Interviewer: The target is a CatB-related O-acetyltransferase: MIISAIKSIFFTLYKTFILSIFNLRHNTKIKSKYASTKAKYGIGVLIDQNTHILDNVIIGNYSYVNFESWLENCTLGNYCSISDHVMICPSEHRINKILSHPIFGEKKTERVIIGNDVLISHNATILEGVHIGDGAVIGAGAVVTRDVRPYTIVGGVPARYIKNRFYDDKKINLIKKYDIYHLDKKAIINLESEGKI

The starting design is a 77-residue minibinder: MEALVKFFAKLLEKEVKRRYKLLKSYKKENDDEIIYIIEFEAPDPDDSDPNDRIKRELILTYDKKTGELDFEIIEIN

Predicted structure:
Amino acid sequence: MIISAIKSIFFTLYKTFILSIFNLRHNTKIKSKYASTKAKYGIGVLIDQNTHILDNVIIGNYSYVNFESWLENCTLGNYCSISDHVMICPSEHRINKILSHPIFGEKKTERVIIGNDVLISHNATILEGVHIGDGAVIGAGAVVTRDVRPYTIVGGVPARYIKNRFYDDKKINLIKKYDIYHLDKKAIINLESEGKI
Amino acid sequence: MEALVKFFAKLLEKEVKRRYKLLKSYKKENDDEIIYIIEFEAPDPDDSDPNDRIKRELILTYDKKTGELDFEIIEIN
């Protein structure tokens, strides 16, 4: 129907306008129409095209989420790199009833907590209730079913420990010394140029 | 839909004036596109010193053939 098509075009233009206002006000770069403006975004957050961010998501400063990802019921720290096609805290069915069908209600998921400077590679899945420590790296295509220790690399299905991110603690100690995760980008760049990190 | 996009561009310009320092605002148009550009000066979001200012450009692009509207905010030197 021509009237219905006109309304659809208007709402699409209107959503683009609302996102532009939101980005201007909040110093964000949200490109996805499916990113909720009720979610909480830090300064400098980028949400790429077609990524879903549900209302109950919190994303820290300078983190980004690449295209076609799905974030639900999670807290993400600062300086995180979330690649494309990542699934965080997907909804689940109850399996402790006689049927797994939702006729007997849905399972309430436990929130996912992700620290600072976490890299989640292409096509990874993070299941409900997982805590991922600062500086962890999640390999491409991994299914993370358990907590991940800070500064470790995990991968596979189910994800398992691969190695420590750093060969010693020197960089971790510098991150602590300068409180790196809570600095703005210019402060970090200045520390590097001065040879301090 | 062009009138609606023009109206949105005016609202964006007004919001920039309210929050930041408007430098210039203009339109480019050809057979394929209408582009509204709002250039402004604002605190740098990557720098906690509010006195350190950068120039930014809000770009609103309307594709006349597809009816799509896009936006971008970029830093200019």
């Amino acid at each position: 129907m021509i009237i219905s098509a006109i309304k659809s075009i208007f709402f699409t233009l209107y959503k683009t306008f609302i996102l532009s206002i939101f980005n201007l006000r909040h110093n964000t770069k949200i490109k996805s129409k499916y990113a909720s403006t009720k979610a909480k975004y830090g300064i400098g957050v980028l949400i790429d095209q077609n990524t879903h961010i549900l209302d109950n998501v919190i994303i820290g400063n300078y983190s980004y989420v690449n295209f076609e990802s799905w974030l639900e019921n999670c807290t993400l720290g600062n300086y995180c790199s979330i690649s494309d096609h990542v699934m965080i805290c997907p909804s689940e069915h109850r399996i402790n009833k006689i049927l797994s069908h939702p006729i007997f209600g849905e399972k309430k998921t436990e929130r996912v907590i992700i620290g600072n400077d976490v890299l989640i590679s292409h096509n990874a899945t993070i299941l409900e209730g997982v805590h991922i420590g600062d500086g962890a790296v999640i390999g491409a295509g991994a299914v993370v079913t358990r907590d991940v220790r800070p500064y470790t690399i995990v991968g596979g299905v189910p994800a398992r420990y691969i190695k420590n991110r750093f060969y010693d603690d020197k960089k971790i100690n510098l991150i602590k010394k300068y409180d790196i995760y809570h600095l703005d980008k210019k402060a970090i760049i200045n520390l590097e140029s001065e040879g301090k990190i | 839909m062009e009138a609606l996009v023009k109206f949105f561009a005016k609202l964006l310009e007004k919001e920039v004036k309210r929050r930041y320092k408007l430098l210039k605002s203009y339109k480019k148009e050809n057979d394929d596109e209408i582009i509204y550009i709002i250039e402004f000066e604002a605190p740098d979001p990557d720098d906690s010193d509010p006195n350190d200012r950068i120039k930014r450009e809000l770009i609103l692009t309307y594709d006349k053939k597809t009816g799509e509207l896009d936006f971008e905010i970029i830093e200019i030197n």

Where do they meet?

Designer: The binder's first helix and fourth strand cover a helical, largely hydrophobic stretch of the target that includes L13, F17, S20 and L24. A binder loop at positions 45 to 48 reaches target Y62, D184, K185 and K186. None of these binders has been made or tested, so every structure and binding effect is a prediction.

Interviewer: So if I introduce P45→R + L69→I, does predicted binding go down?

Designer: Yes, it drops sharply. In the starting design, our baseline, P45 touches target N27 and its backbone bonds to target Y62, while L69 lies against target L13 and T16. The candidate cannot be placed reliably. Losing proline's rigidity or leucine's shape could be responsible.

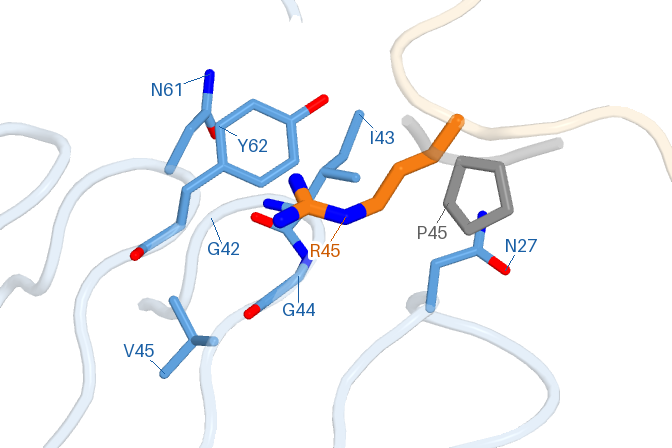
P45→R overlaid on the earlier pose near target N27 and Y62, with the old side chain gray, the new one orange and target residues blue. These views use one predicted model apiece and draw its polar contacts as dashes; the description keeps to bonds found in a majority of the models.

Interviewer: Does the D47→S + E72→D candidate bind less well than the baseline?

Designer: No, it is predicted to bind better, and becomes the baseline. In the loop, S47 gives up a salt bridge to target K186 but removes a negative charge beside target D184. On strand 4, D72 gains a salt bridge to target K29, where E72 had no stable contact. Binder D46 also pairs with target K185. Both reduced repulsion and new pairing may help.

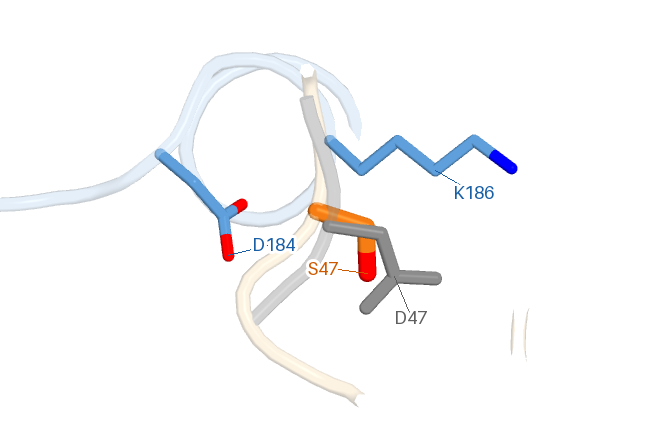
D47→S beside target D184 and K186.

Interviewer: Does L12→K + D72→L leave binding unchanged?

Designer: No, predicted binding falls steeply, with no dependable placement. L12 on the first helix nestles against target F17, S20 and I21, probably a poor home for a charge. Leucine at 72 also cannot keep the salt bridge to target K29.

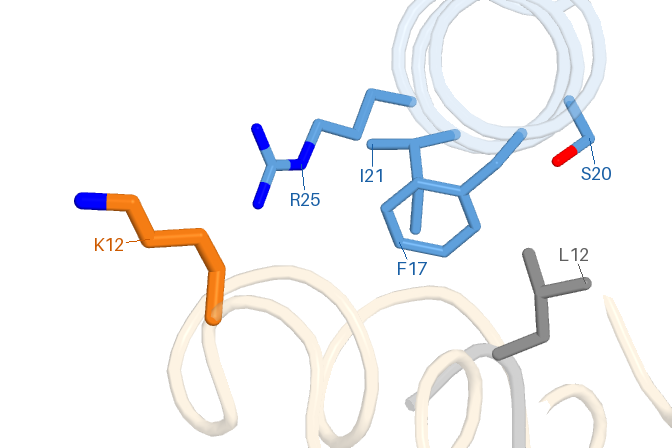
L12→K overlaid on the earlier pose, with target F17, S20, I21 and R25.

Interviewer: If I introduce E15→P + E68→D + F71→L, does binding go down?

Designer: Yes, the predicted drop is large and the binding position uncertain. E15 forms a salt bridge with target R25, and proline would remove it and could distort the helix. On strand 4, F71 rests on target S20 and N23, while E68 only grazes target L13. The three effects cannot be separated.

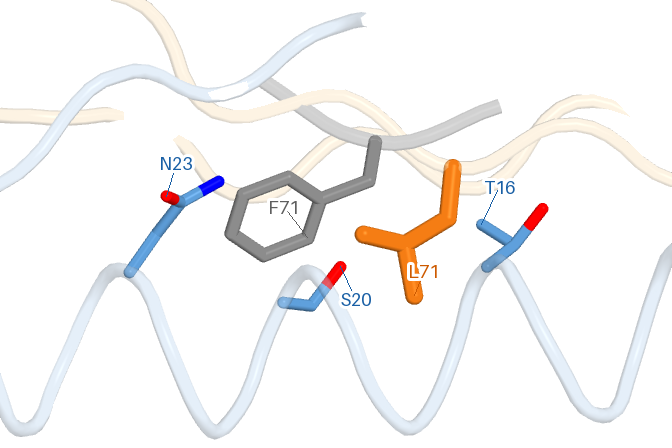
F71→L near target T16, S20 and N23.

Interviewer: Does F8→M + L11→I bind less well than the baseline?

Designer: No, about as well in the prediction, so the baseline stays. Both helix positions still touch target F17, and M8 keeps target L13 while losing Y14. This patch seems to tolerate different hydrophobic shapes.

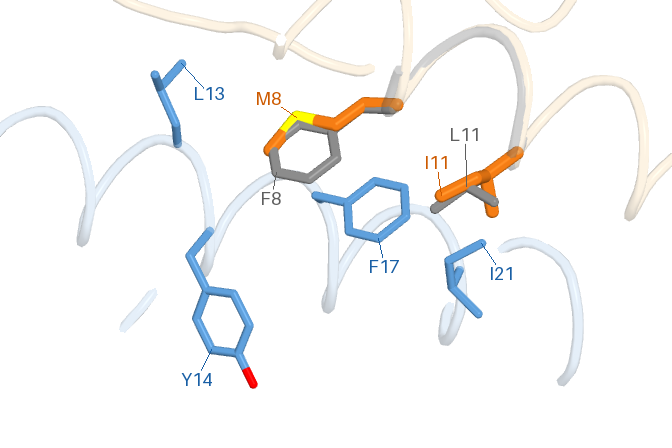
F8→M + L11→I with target L13, Y14, F17 and I21.

Interviewer: Does E15→I + V16→M leave binding unchanged?

Designer: No, computed binding is far weaker, and no reliable complex emerges. Isoleucine cannot reproduce E15's salt bridge to target R25, and methionine may be too long where V16 meets target L24.

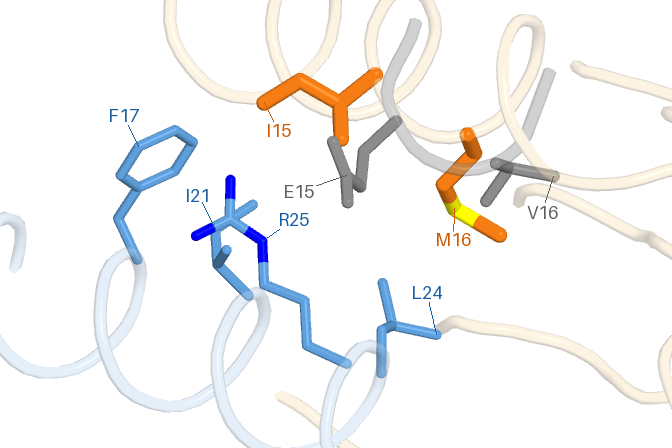
E15→I + V16→M near target I21, L24 and R25.

Interviewer: If I make F8→M + F40→W + F71→S, does binding drop?

Designer: No, it is predicted to rise, and all three changes carry forward. M8 again loses target Y14, and W40 on strand 2 touches target L24 as F40 did. S71 trades the ring's packing against target S20 and N23 for a hydrogen bond to that serine. A small hydroxyl plausibly suits this polar spot, though its share of the gain is unknown.

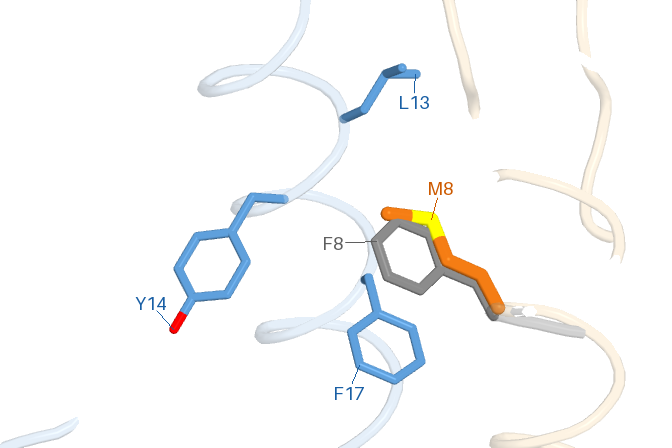
F8→M with target L13, Y14 and F17.

Interviewer: Does L11→V + A42→Q bind less well than that baseline?

Designer: No, it is expected to bind better, and both changes stay. The smaller V11 still reaches target F17. On strand 2, A42 had no lasting contact, whereas Q42 hydrogen-bonds to target N27. The longer amide side chain is a plausible explanation, but valine may contribute.

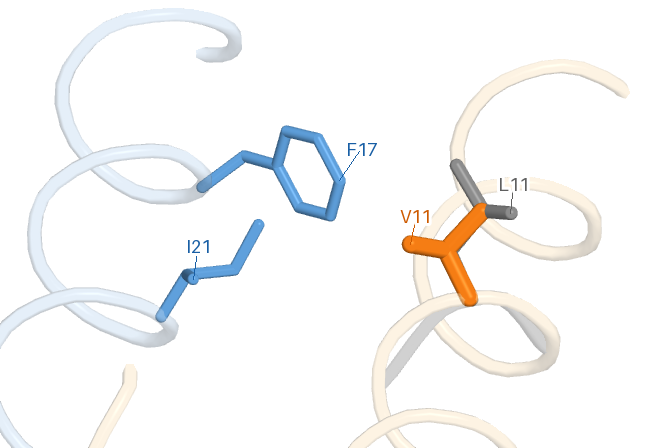
L11→V beside target F17 and I21.

Interviewer: Does M8→F + Q42→M + S71→H leave binding unchanged?

Designer: No, modelled binding falls a long way. F8 regains target Y14, but M42 only brushes target N27. H71 presses against target L19 and S20 and bonds to N23 instead of S20. The new contacts apparently fail to replace the two original hydrogen bonds.

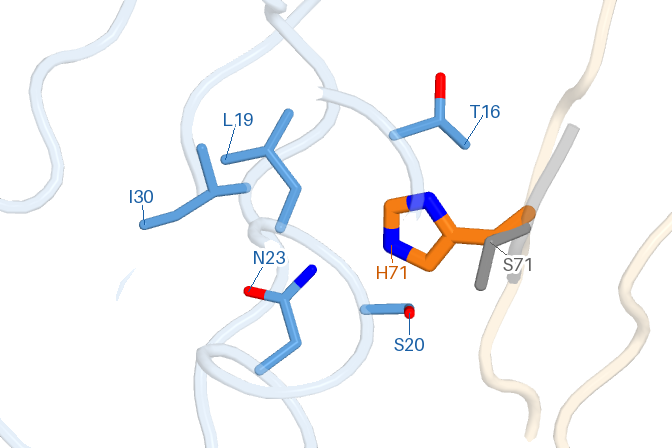
S71→H among target T16, L19, S20 and N23.

Interviewer: If I introduce S47→R + D70→E, does binding go down?

Designer: Yes, it drops in the prediction. R47 still touches target K186 but puts like charges together, and binder D44 loses its salt bridge to that lysine. Position 70 on strand 4 hardly reaches target T16 either way, so repulsion in the loop seems the likelier cause.

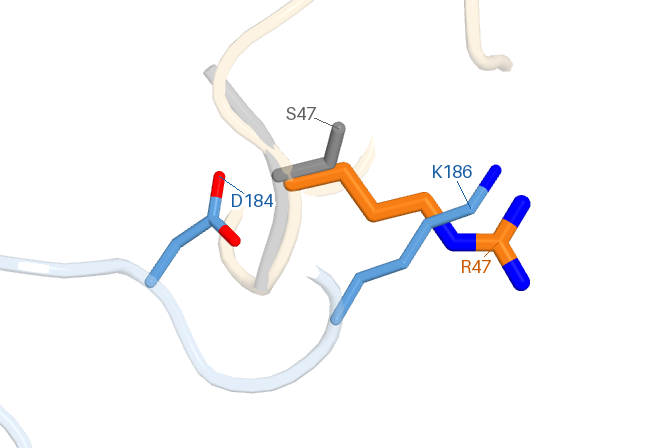
S47→R beside target D184 and K186.

Interviewer: Does V16→L + Q42→A + S71→L bind less well than the baseline?

Designer: Yes, far less well by prediction, with no trustworthy placement. Alanine and leucine cannot make the side-chain hydrogen bonds to target N27 and S20, and L16 adds bulk where valine meets target L24.

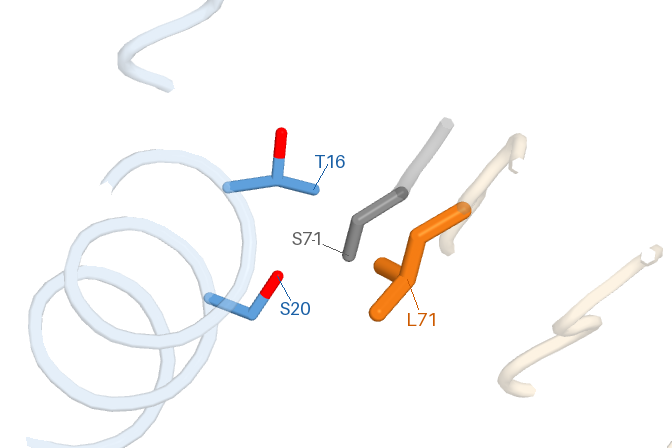
S71→L near target T16 and S20.

Interviewer: Does restoring two starting residues, M8→F + S71→F, leave binding unchanged?

Designer: No, predicted binding declines sharply. F8 adds target Y14, and F71 spreads across target T16, L19, S20 and N23. However, the hydrogen bond to target S20 disappears, and binder I73 leaves target L24. Touching more residues need not mean fitting better.

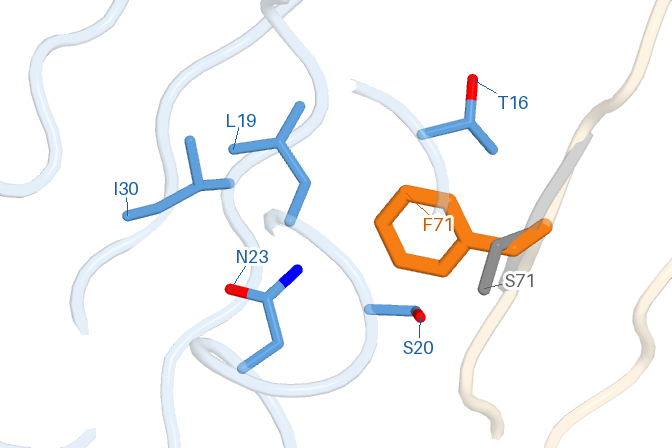
S71→F among target T16, L19, S20 and N23.

Interviewer: With D46→W + Y62→M in the binder, does binding go down?

Designer: Yes, computed binding drops. W46 keeps the loop's backbone bonds to target K185 and K186 and adds contact with target G44 and Y62. But binder D44 loses its salt bridge to target K186, and P45 its bond to target Y62, suggesting the ring disturbs the loop. On strand 3, M62 loses the tyrosine's faint contact with target L13.

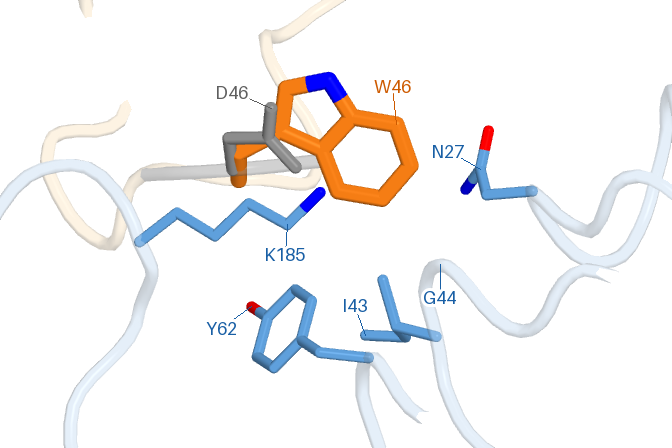
D46→W with target G44, Y62 and K185.

Interviewer: Does D46→H + Y62→M + L69→A bind less well than the baseline?

Designer: Yes, less well in the prediction. H46 touches target Y62 but loses the backbone bond to target K185, and M62 again falls short of target L13. A69 keeps its backbone bond to target T16 but gives up leucine's packing on target L13 and T16. Any of these losses could matter.

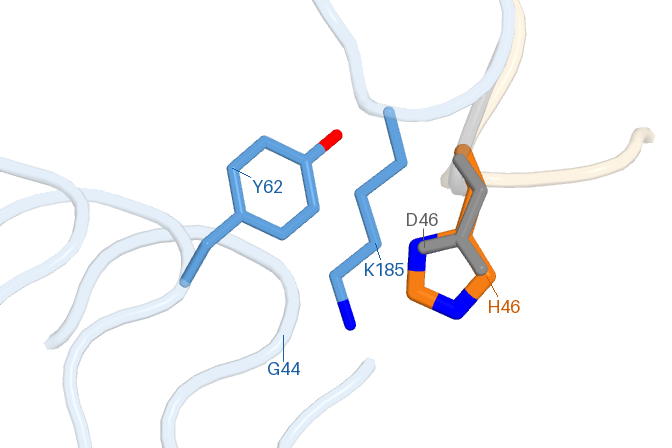
D46→H with target G44, Y62 and K185.

Interviewer: Does D52→G + S71→F leave binding unchanged?

Designer: No, expected binding is much weaker. Glycine removes a salt bridge from the loop to target K186, and binder D46 loses its backbone bond to target K185. F71 again replaces the hydrogen bond to target S20 with packing. That recurrence points toward serine at 71, without isolating it.

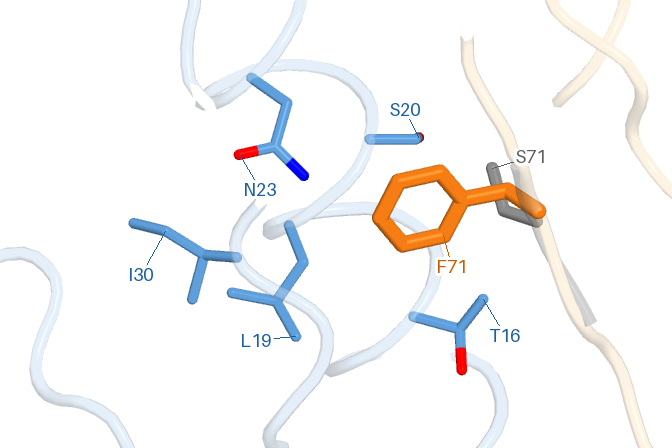
S71→F near target L19, S20, N23 and I30.

Interviewer: If I introduce Y20→S + Q42→L, does binding go down?

Designer: Yes, the predicted loss is large. Y20, in the loop after the first helix, lies against target L24 and hydrogen-bonds to its backbone, and serine seems too short for either job. L42 has no amide to bond with target N27 and merely skims it.

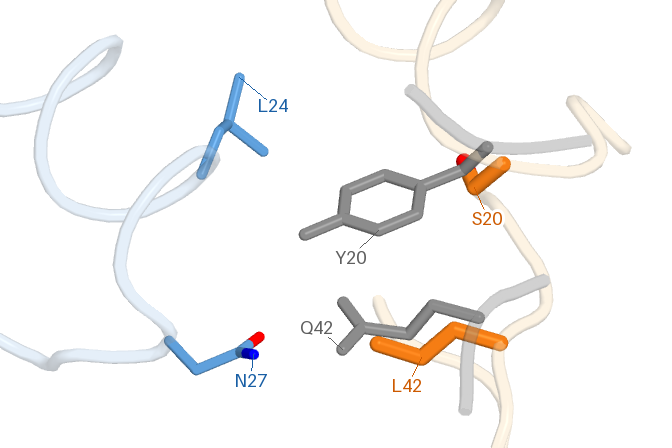
Y20→S + Q42→L beside target L24 and N27.

Interviewer: Does Y20→L + D46→Y + S47→H bind less well than the baseline?

Designer: Yes, it is modelled as far weaker. L20 still touches target L24 but loses the hydrogen bond. Y46 gains target G44 and Y62 but loses the backbone bond to target K186, which H47 still touches. The D44 salt bridge and P45 backbone bond vanish too, again suggesting that the binder's loop accommodates rings poorly.

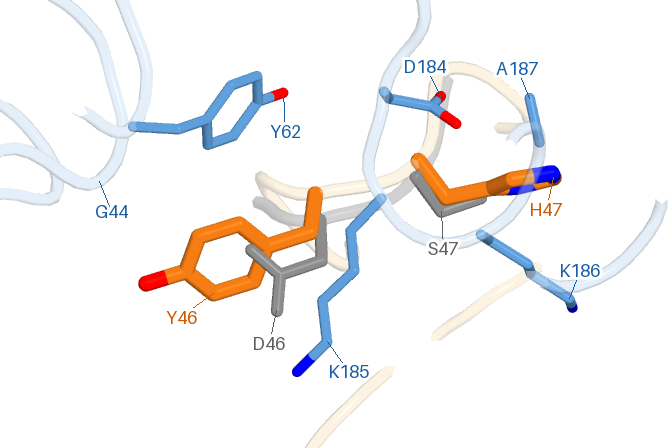
D46→Y + S47→H with target G44, Y62, K185 and K186.

Interviewer: Which design comes out best overall?

Designer: The one carrying F8→M + L11→V + F40→W + A42→Q + D47→S + F71→S + E72→D. It is predicted to bind far better than the start, with a confidently modelled interface.

Its sequence is: MEALVKFMAKVLEKEVKRRYKLLKSYKKENDDEIIYIIEWEQPDPDSSDPNDRIKRELILTYDKKTGELDSDIIEIN

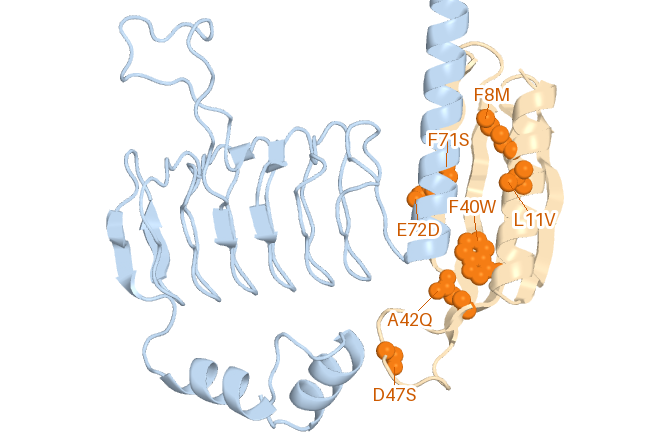
The final complex, with the target pale blue, the binder pale orange and side chains that differ from the start as orange spheres.

Interviewer: What does this target want from a binder?

Designer: Every candidate combines changes, so preferences at single positions are inferences. The predictions favor hydrophobic side chains at binder positions 8, 11, 12, 16 and 69, covering target L13, F17, I21 and L24, with some freedom of shape at 8 and 11.

Around that patch they favor well-placed polar partners: serine at 71 for target S20, glutamine at 42 for target N27, and tyrosine at 20 for the backbone of target L24. Acidic binder residues meet the target's positive charges, E15 with R25, D72 with K29, and D44 and D52 with K186. The binder's loop fares best with P45, D46 and a small, neutral residue at 47, keeping its backbone bonds to the target.

The predictions argue against a charge at 12, losing glutamate at 15, hydrophobic replacements at 42, rings at 46, positive charge at 47 and bulk at 71, even when the larger side chain touches more of the target.